The target was a zinc finger Ogr/Delta-type domain-containing protein from bacteria.

Target sequence: MDQKPTCPHCGTEMKKWRTPEYSTWTSNFQWVCFNDECPYYVRGWDWIWKEQGVKASYRHRLDPATGTTGPLPAWDKDAHKDQIIEE

Starting nanobody, numbered sequentially along the chain: ELQLVESGGGLVQAGGSLTVSCAASGDIFRFNILGWSRQAPGKERELVAEIFDFIPPSYADTVKGRFTISRDNAKNTLYLQMNSLKPEDTAMYYCSAQRWLRFGETAHWGQGTQVTVSG

Backbone model:
């Protein structure tokens, strides 16, 4: 019953993030790692800069309907936090 | 405004293969998230495959190992290669493009191409 998934990169409990209507995902929410210290997020800044010349990173995301995972692009540490579903 | 037009749908026998294409009217390389979704009559649209800039593609469990998404920026085209097709893959297939340059930009959708798998 207490099955909040944890981020595979940092072990922190993920948060429910309301899927915005502008996205292509149909689940009502995604699980997202919002740990600002997560190695995935922290390393993503340097990686995207080296690969694309853009100041951005990404957070780990899990779709509860399909089990798919992937990045959620983040332009700063506060991106997407206004769509967290509070407990 | 970016326009997306799907093509390549049709009737195919179970076990067969088909490639659907999505032609873009603009520079598709400016879009960070490209994808294919499908909708069968009476069912919800479901994401099938998603490709990101420089990050590996993601696939729905129902199509893993059978479908491959790819992009050709020079031709402004997104592809979905579908192998080992099943009657359950019958649906209208839609391509989509989304840019996360600024938070909140609305995704672009095509009109769809019909894929029918007879079994």
């Amino acid at each position: 019953m207490d099955q909040k998934p944890t981020c595979p990169h940092c072990g922190t409990e993920m948060k429910k993030w309301r899927t915005p209507e502008y996205s292509t995902w149909t689940s009502n929410f995604q699980w997202v790692c919002f740990n600002d210290e997560c190695p995935y997020y922290v390393r993503g800044w340097d990686w995207i800069w080296k690969e694309q010349g853009v100041k951005a990173s990404y957070r780990h995301r899990l779709d509860p309907a399909t089990g798919t995972t992937g990045p959620l692009p983040a332009w700063d540490k506060d991106a997407h936090k206004d769509q967290i579903i509070e407990e | 405004e970016l326009q997306l037009v799907e093509s390549g749908g049709g009737l195919v026998q179970a076990g067969g293969s088909l490639t659907v294409s999505c032609a873009a009217s603009g520079d598709i390389f400016r879009f960070n998230i490209l994808g294919w979704s499908r909708q069968a009559p009476g069912k919800e649209r479901e994401l099938v495959a998603e490709i990101f800039d420089f990050i590996p593609p993601s696939y729905a469990d129902t199509v893993k190992g059978r479908f491959t998404i790819s992009r050709d920026n020079a031709k402004n085209t997104l592809y979905l290669q579908m192998n080992s097709l099943k009657p359950e893959d019958t649906a209208m297939y839609y391509c989509s493009a989304q840019r996360w340059l600024r938070f909140g930009e609305t995704a672009h959708w095509g009109q769809g191409t019909q894929v029918t798998v007879s079994g």

All structures and binding outcomes were computational estimates, and none was measured.

The first variant substituted S to V at position 58 in the binder's CDR2, where serine hydrogen-bonded to the backbone of target T69. It scored far below the starting design, which remained the baseline. No reliable binding pose emerged. Valine has no hydroxyl and is bulkier than serine, and either difference could have mattered.

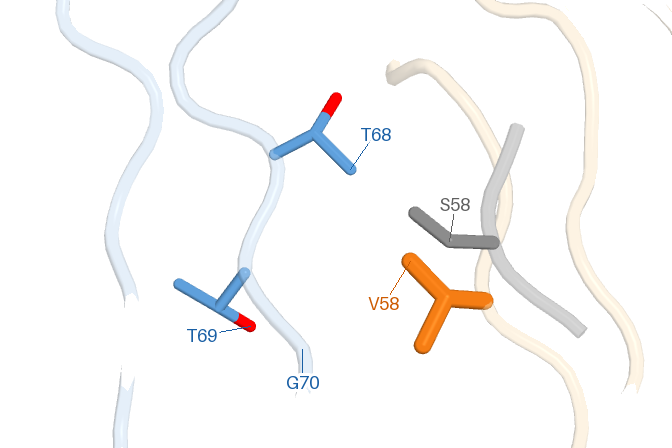
S to V at position 58 beside target T68, T69 and G70, with the old side chain gray, the new one orange and target residues blue. In every panel, a dashed line is a polar contact in that particular model; only those that persist from model to model count as bonds in the text.

Substituting S to T at position 58 changed the same partner of the target T69 backbone while keeping a hydroxyl. The calculation strongly disfavored it and could not place the binder with confidence. A hydroxyl alone thus seemed insufficient, perhaps because the branched side chains of threonine and valine crowded the target strand.

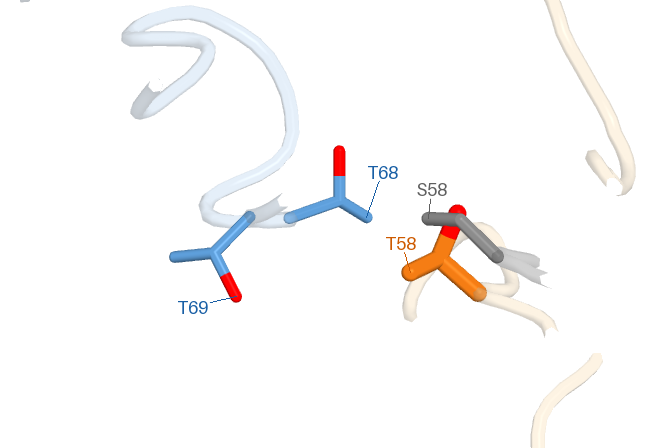
S to T at position 58, with target T68 and T69.

The substitution E to F at position 50 replaced a CDR2 glutamate that hydrogen-bonded to target W25 and formed a salt bridge with target R61. This variant was expected to be a much weaker binder, and its pose was uncertain. Phenylalanine can supply neither polar interaction and probably left the arginine without a compensating charge.

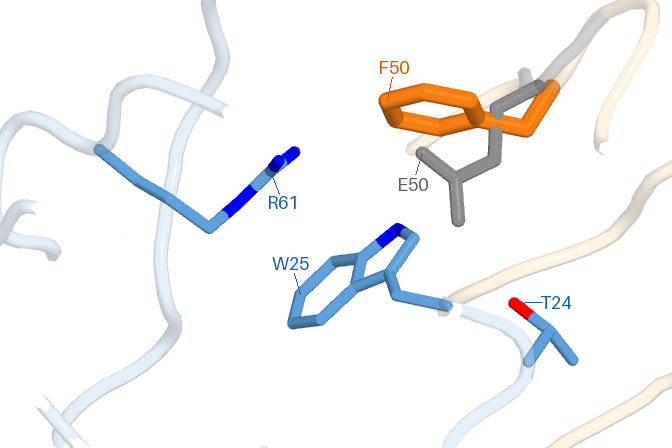
E to F at position 50, laid onto the baseline pose, with target T24, W25 and R61.

In CDR1, N to L at position 32 changed a residue with no consistent target contact. It was predicted to strengthen binding greatly and became the baseline. Leucine packed against target I48, Q52 and P73, and neighboring binder I33 gained contacts with target W25 and P73, although some CDR2 and CDR3 packing was lost. The likely benefit was burial of a largely nonpolar patch between a target helix and strand.

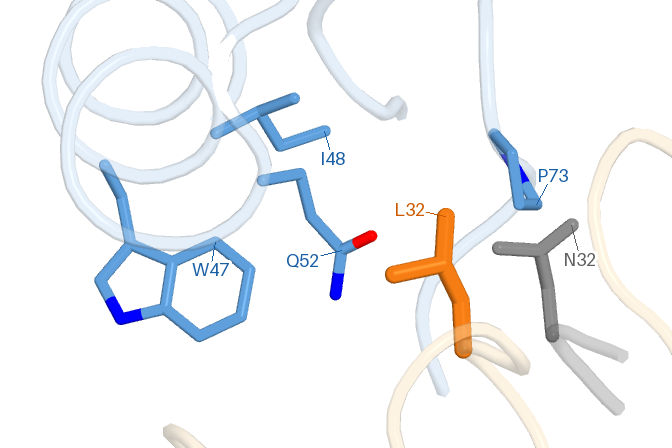
N to L at position 32, with target W47, I48, Q52 and P73.

The next variant combined F to S at position 52, S to R at position 58 and L to V at position 101. Binder F52 had rested on target G70 and P71, S58 on target T68 and T69, and L101 on target S23, W25 and L72. The combination was a far poorer predicted binder, with no dependable pose. Reduced nonpolar packing or crowding at position 58 could have contributed, but the effects were not separable.

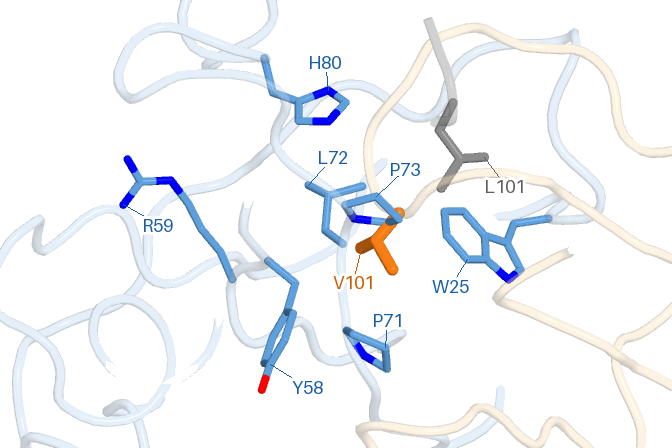
L to V at position 101, laid onto the baseline pose, with nearby target residues including W25, L72 and P73.

In CDR3, T to V at position 106 altered a residue that only grazed target Y22. The variant scored far below the baseline. Valine packed against that tyrosine, but binder L32 lost contact with target Q52, binder D53 with target W47, and binder R45 its backbone hydrogen bond to target T26. The local gain may have come at the cost of the wider fit.

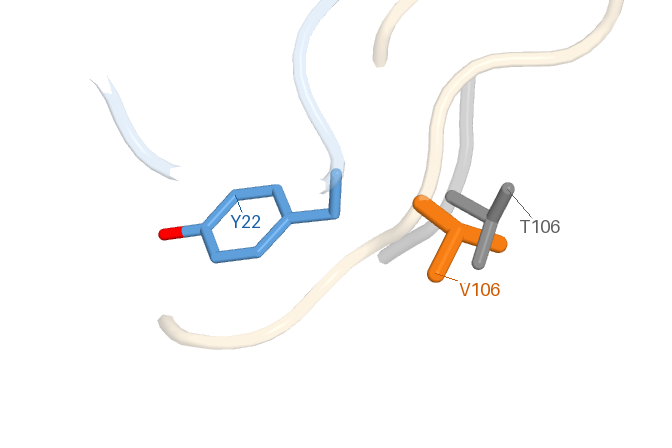
T to V at position 106, with target Y22.

Another variant joined F to S at position 29, Y to F at position 59 and R to Q at position 102. The backbone of binder F29 had hydrogen-bonded to target Q52, Y59 had brushed target T66 through T68, and R102 had lain against target W75. The calculation favored this set, and all three substitutions were carried forward. Contacts at positions 29 and 59 persisted, while Q102 met the tryptophan only lightly. Binder F54 gained target Y40, and binder W100 traded target V54 for Y22 and S23, though binder R99 lost a hydrogen bond to target Q52. Loop repacking may have helped, but no single substitution could be credited.

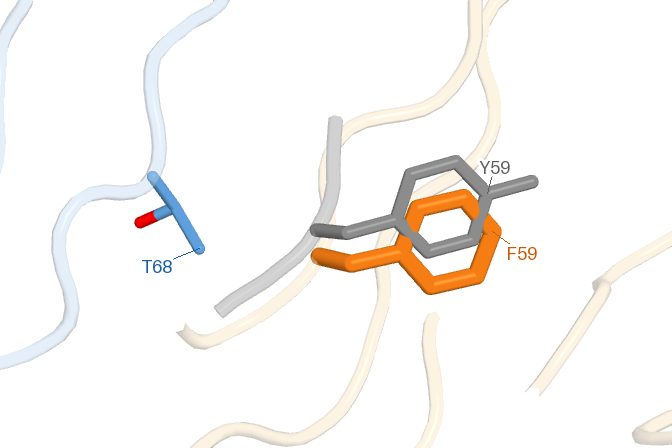
Y to F at position 59, with target T68.

The substitutions R to N at position 30, L to Y at position 101 and E to T at position 105 came together. Binder R30 and E105 had skimmed target Q52 and Y22, respectively, while L101 now sat against target I48, Q52, V54 and A56. Binding was predicted to weaken sharply. Binder N30 made no stable contact, T105 met target S23, and Y101 only grazed target W75. Binder S29, L32 and D53 also lost contacts with the target helix. Displacement from that helix was a plausible cause, although no substitution was isolated.

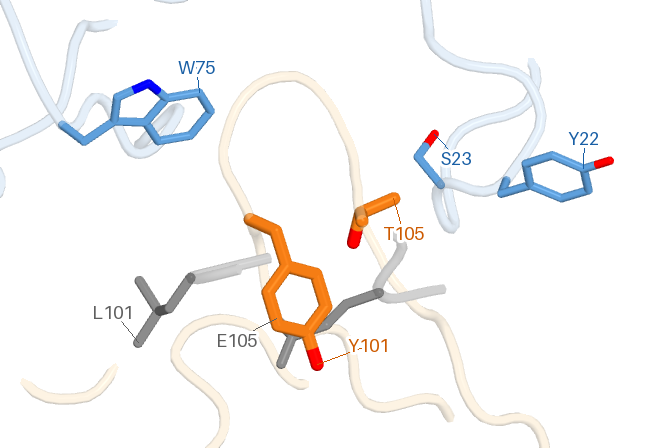
L to Y at position 101 and E to T at position 105, with the baseline binder laid onto the variant's pose beside target Y22, S23 and W75.

A further variant carried I to F at position 33, S to L at position 96 and R to V at position 99. Binder I33 had packed against target W25, P71 and P73, S96 against target T24, and R99 lightly against target Q52, V54 and P73. It was heavily disfavored, and no credible pose was found. The larger residues at positions 33 and 96 may have lacked room, though loss of the arginine could also have mattered.

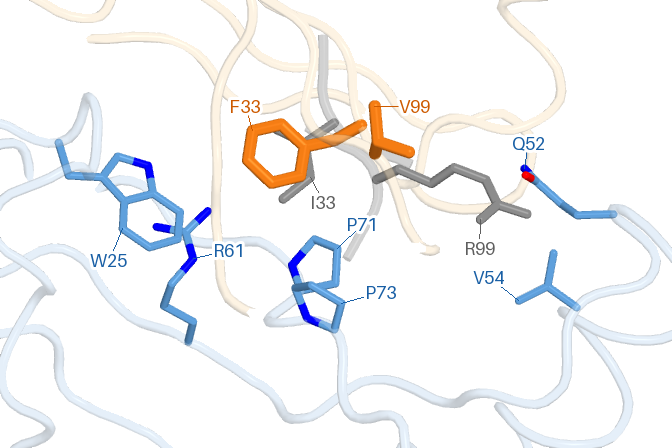
I to F at position 33 and R to V at position 99, with target W25, Q52, V54, R61, P71 and P73.

On its own, S to Y at position 96 enlarged the residue beside target T24. The result was a much poorer predicted binder. Tyrosine kept that contact, but binder W100 shifted from target Y22 and S23 toward V54 and A56, and binder F54 lost target Y40. Bulk at the base of CDR3 probably repositioned the loop.

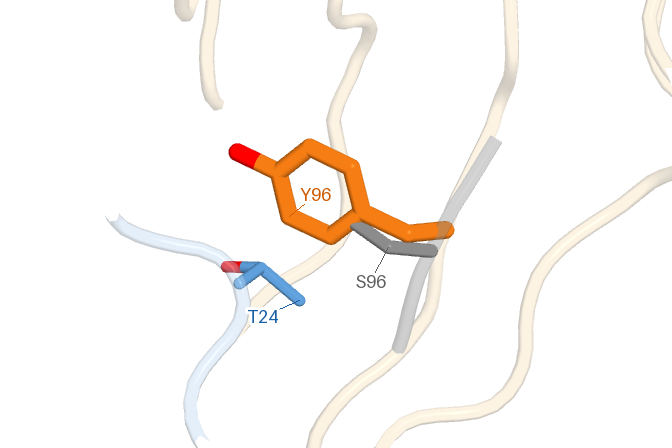
S to Y at position 96, with target T24.

Next came L to D at position 32, F to Y at position 59 and F to Y at position 103. Binder L32 had covered target I48, Q52 and P73, F59 had brushed target T66 through T68, and F103 had leaned on target W75. This variant scored far below the baseline and could not be placed reliably. A charge against the largely nonpolar patch at position 32 was the likeliest problem, although it was not tested alone.

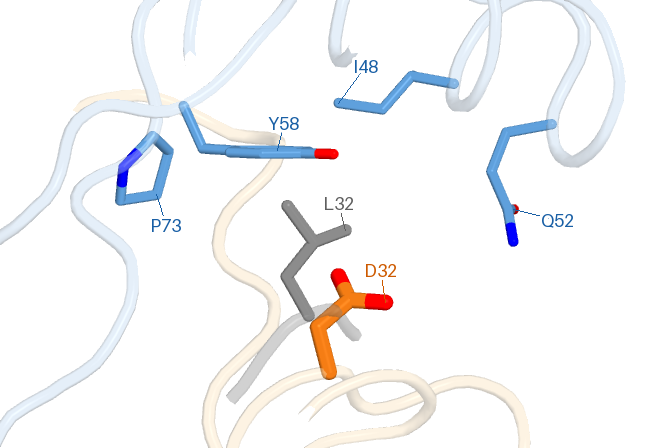
L to D at position 32, with target I48, Q52, Y58 and P73.

In CDR2, F to M at position 54 replaced a ring that contacted target Y40, W47, Y58 and P71. The variant was expected to be a far weaker binder. Methionine retained only target W47, and binder W100 lost target Y22, S23 and W25. A flexible chain apparently filled this aromatic site less well than a flat ring.

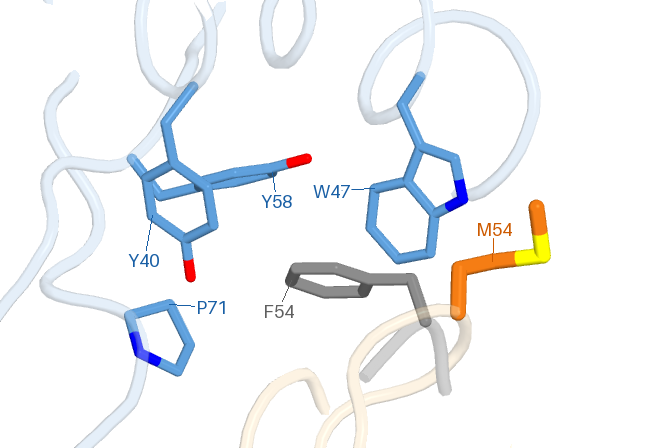
F to M at position 54, with target Y40, W47, Y58 and P71.

The adjacent substitution, I to E at position 55, changed a residue in marginal contact with target Y40, G70 and P71. It gave a better predicted binder and joined the baseline. Glutamate both packed against and hydrogen-bonded to target Y40, suggesting that an acceptor suited the tyrosine hydroxyl better than a purely nonpolar group did.

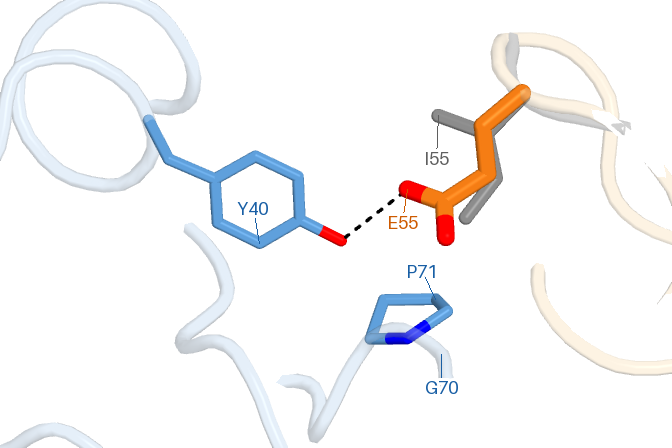
I to E at position 55, with target Y40, G70 and P71.

Substituting F to Y at position 59 restored the starting residue where phenylalanine lightly touched target T66 through T68. The variant scored about level with the baseline, which kept F59. The faint contacts were unchanged, so the earlier three-substitution gain probably owed little to this position.

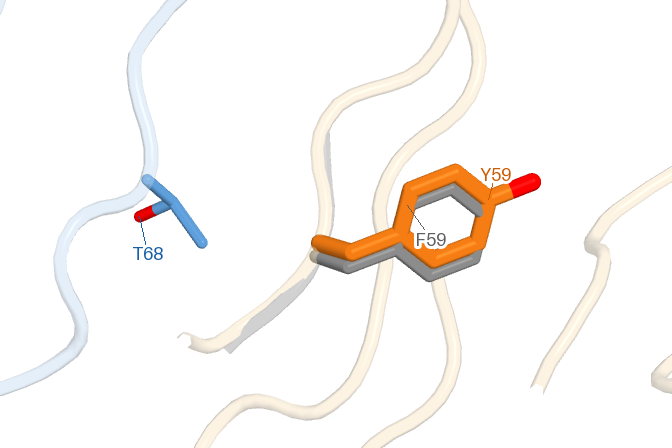
F to Y at position 59, with target T68.

The substitution D to G at position 53 removed a CDR2 side chain lying against target W47. It was predicted to weaken binding greatly and left the pose unresolved. Lost packing, greater loop flexibility or both could have been responsible.

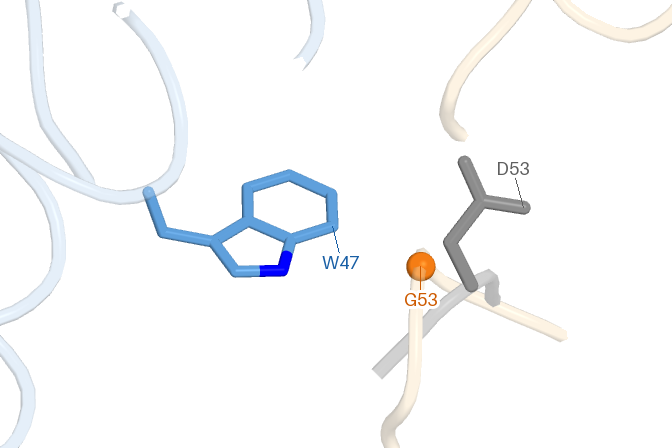
D to G at position 53, with target W47.

With F to R at position 54, a charged residue replaced the ring then contacting target W47, Y58 and P71. The calculation disfavored it. Arginine kept contact with target W47 and hydrogen-bonded to target Y58, but lay close to target R43. Charge repulsion and reduced ring packing probably outweighed the new bond.

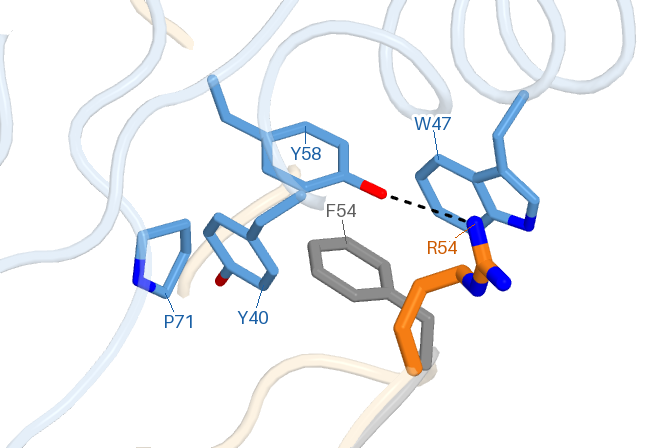
F to R at position 54, with target Y40, W47, Y58 and P71.

Substituting L to F at position 32 enlarged the side chain facing target I48, Q52 and P73. This variant scored below the baseline. Phenylalanine reached the same residues and CDR3 gained contacts, but binder I33 lost target P73. The ring may have disturbed its neighbor's fit.

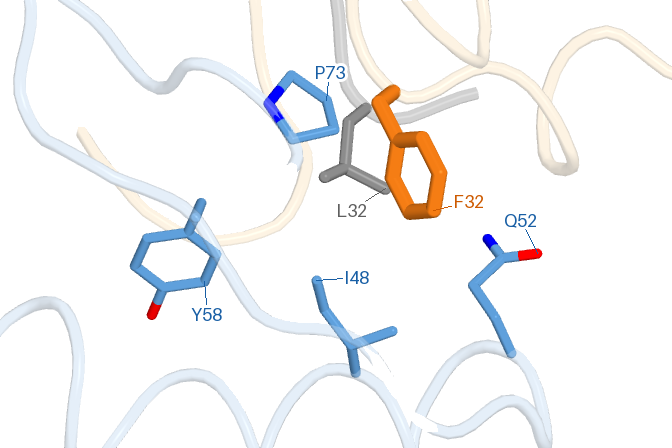
L to F at position 32, with target I48, Q52, Y58 and P73.

The substitution I to E at position 33 changed the CDR1 residue resting on target W25 and P73. It was expected to give a much weaker binder. Glutamate hydrogen-bonded to target T24 instead, which probably could not offset the lost packing and the cost of a charge in nonpolar surroundings.

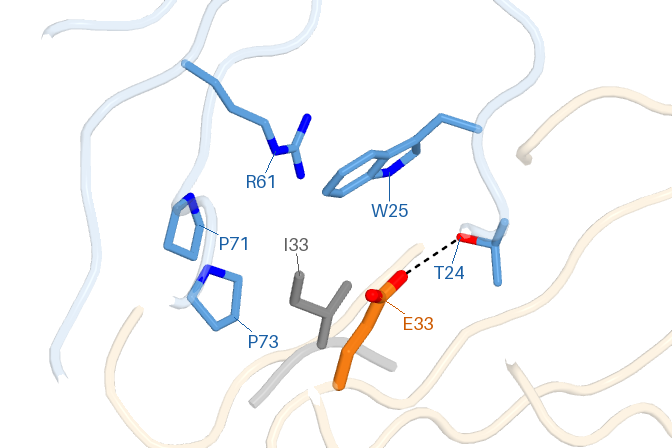
I to E at position 33, with target T24, W25, R61, P71 and P73.

The best design overall carried S29, L32, E55, F59 and Q102. It was a far better predicted binder than the start and had a confidently modelled interface.

Final sequence: ELQLVESGGGLVQAGGSLTVSCAASGDISRFLILGWSRQAPGKERELVAEIFDFEPPSFADTVKGRFTISRDNAKNTLYLQMNSLKPEDTAMYYCSAQRWLQFGETAHWGQGTQVTVSG

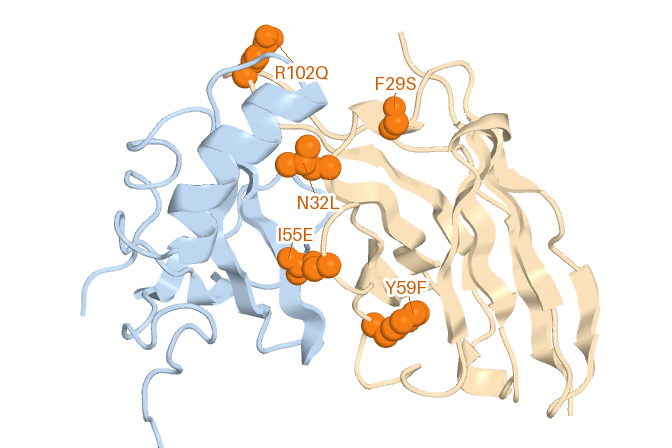
The final complex, with the target pale blue, the binder pale orange and side chains that differ from the start as orange spheres.

Against this target, the predictions favored medium aliphatic side chains at binder positions 32 and 33, covering target I48, Q52, W25 and P73, and an aromatic ring at position 54 against target W47, Y58 and P71. The preferred polar partners were binder E50 for target W25 and R61, E55 for target Y40, and a small S58 for the target T69 backbone, with D53 retained against target W47. In CDR3, W100 and L101 supplied broad nonpolar packing, though neither was varied alone. Binder position 59 accepted either F or Y. The predictions argued against charge or extra bulk at binder positions 32 and 33, branching at 58, glycine at 53, methionine or arginine at 54, a large residue at 96 and valine at 106.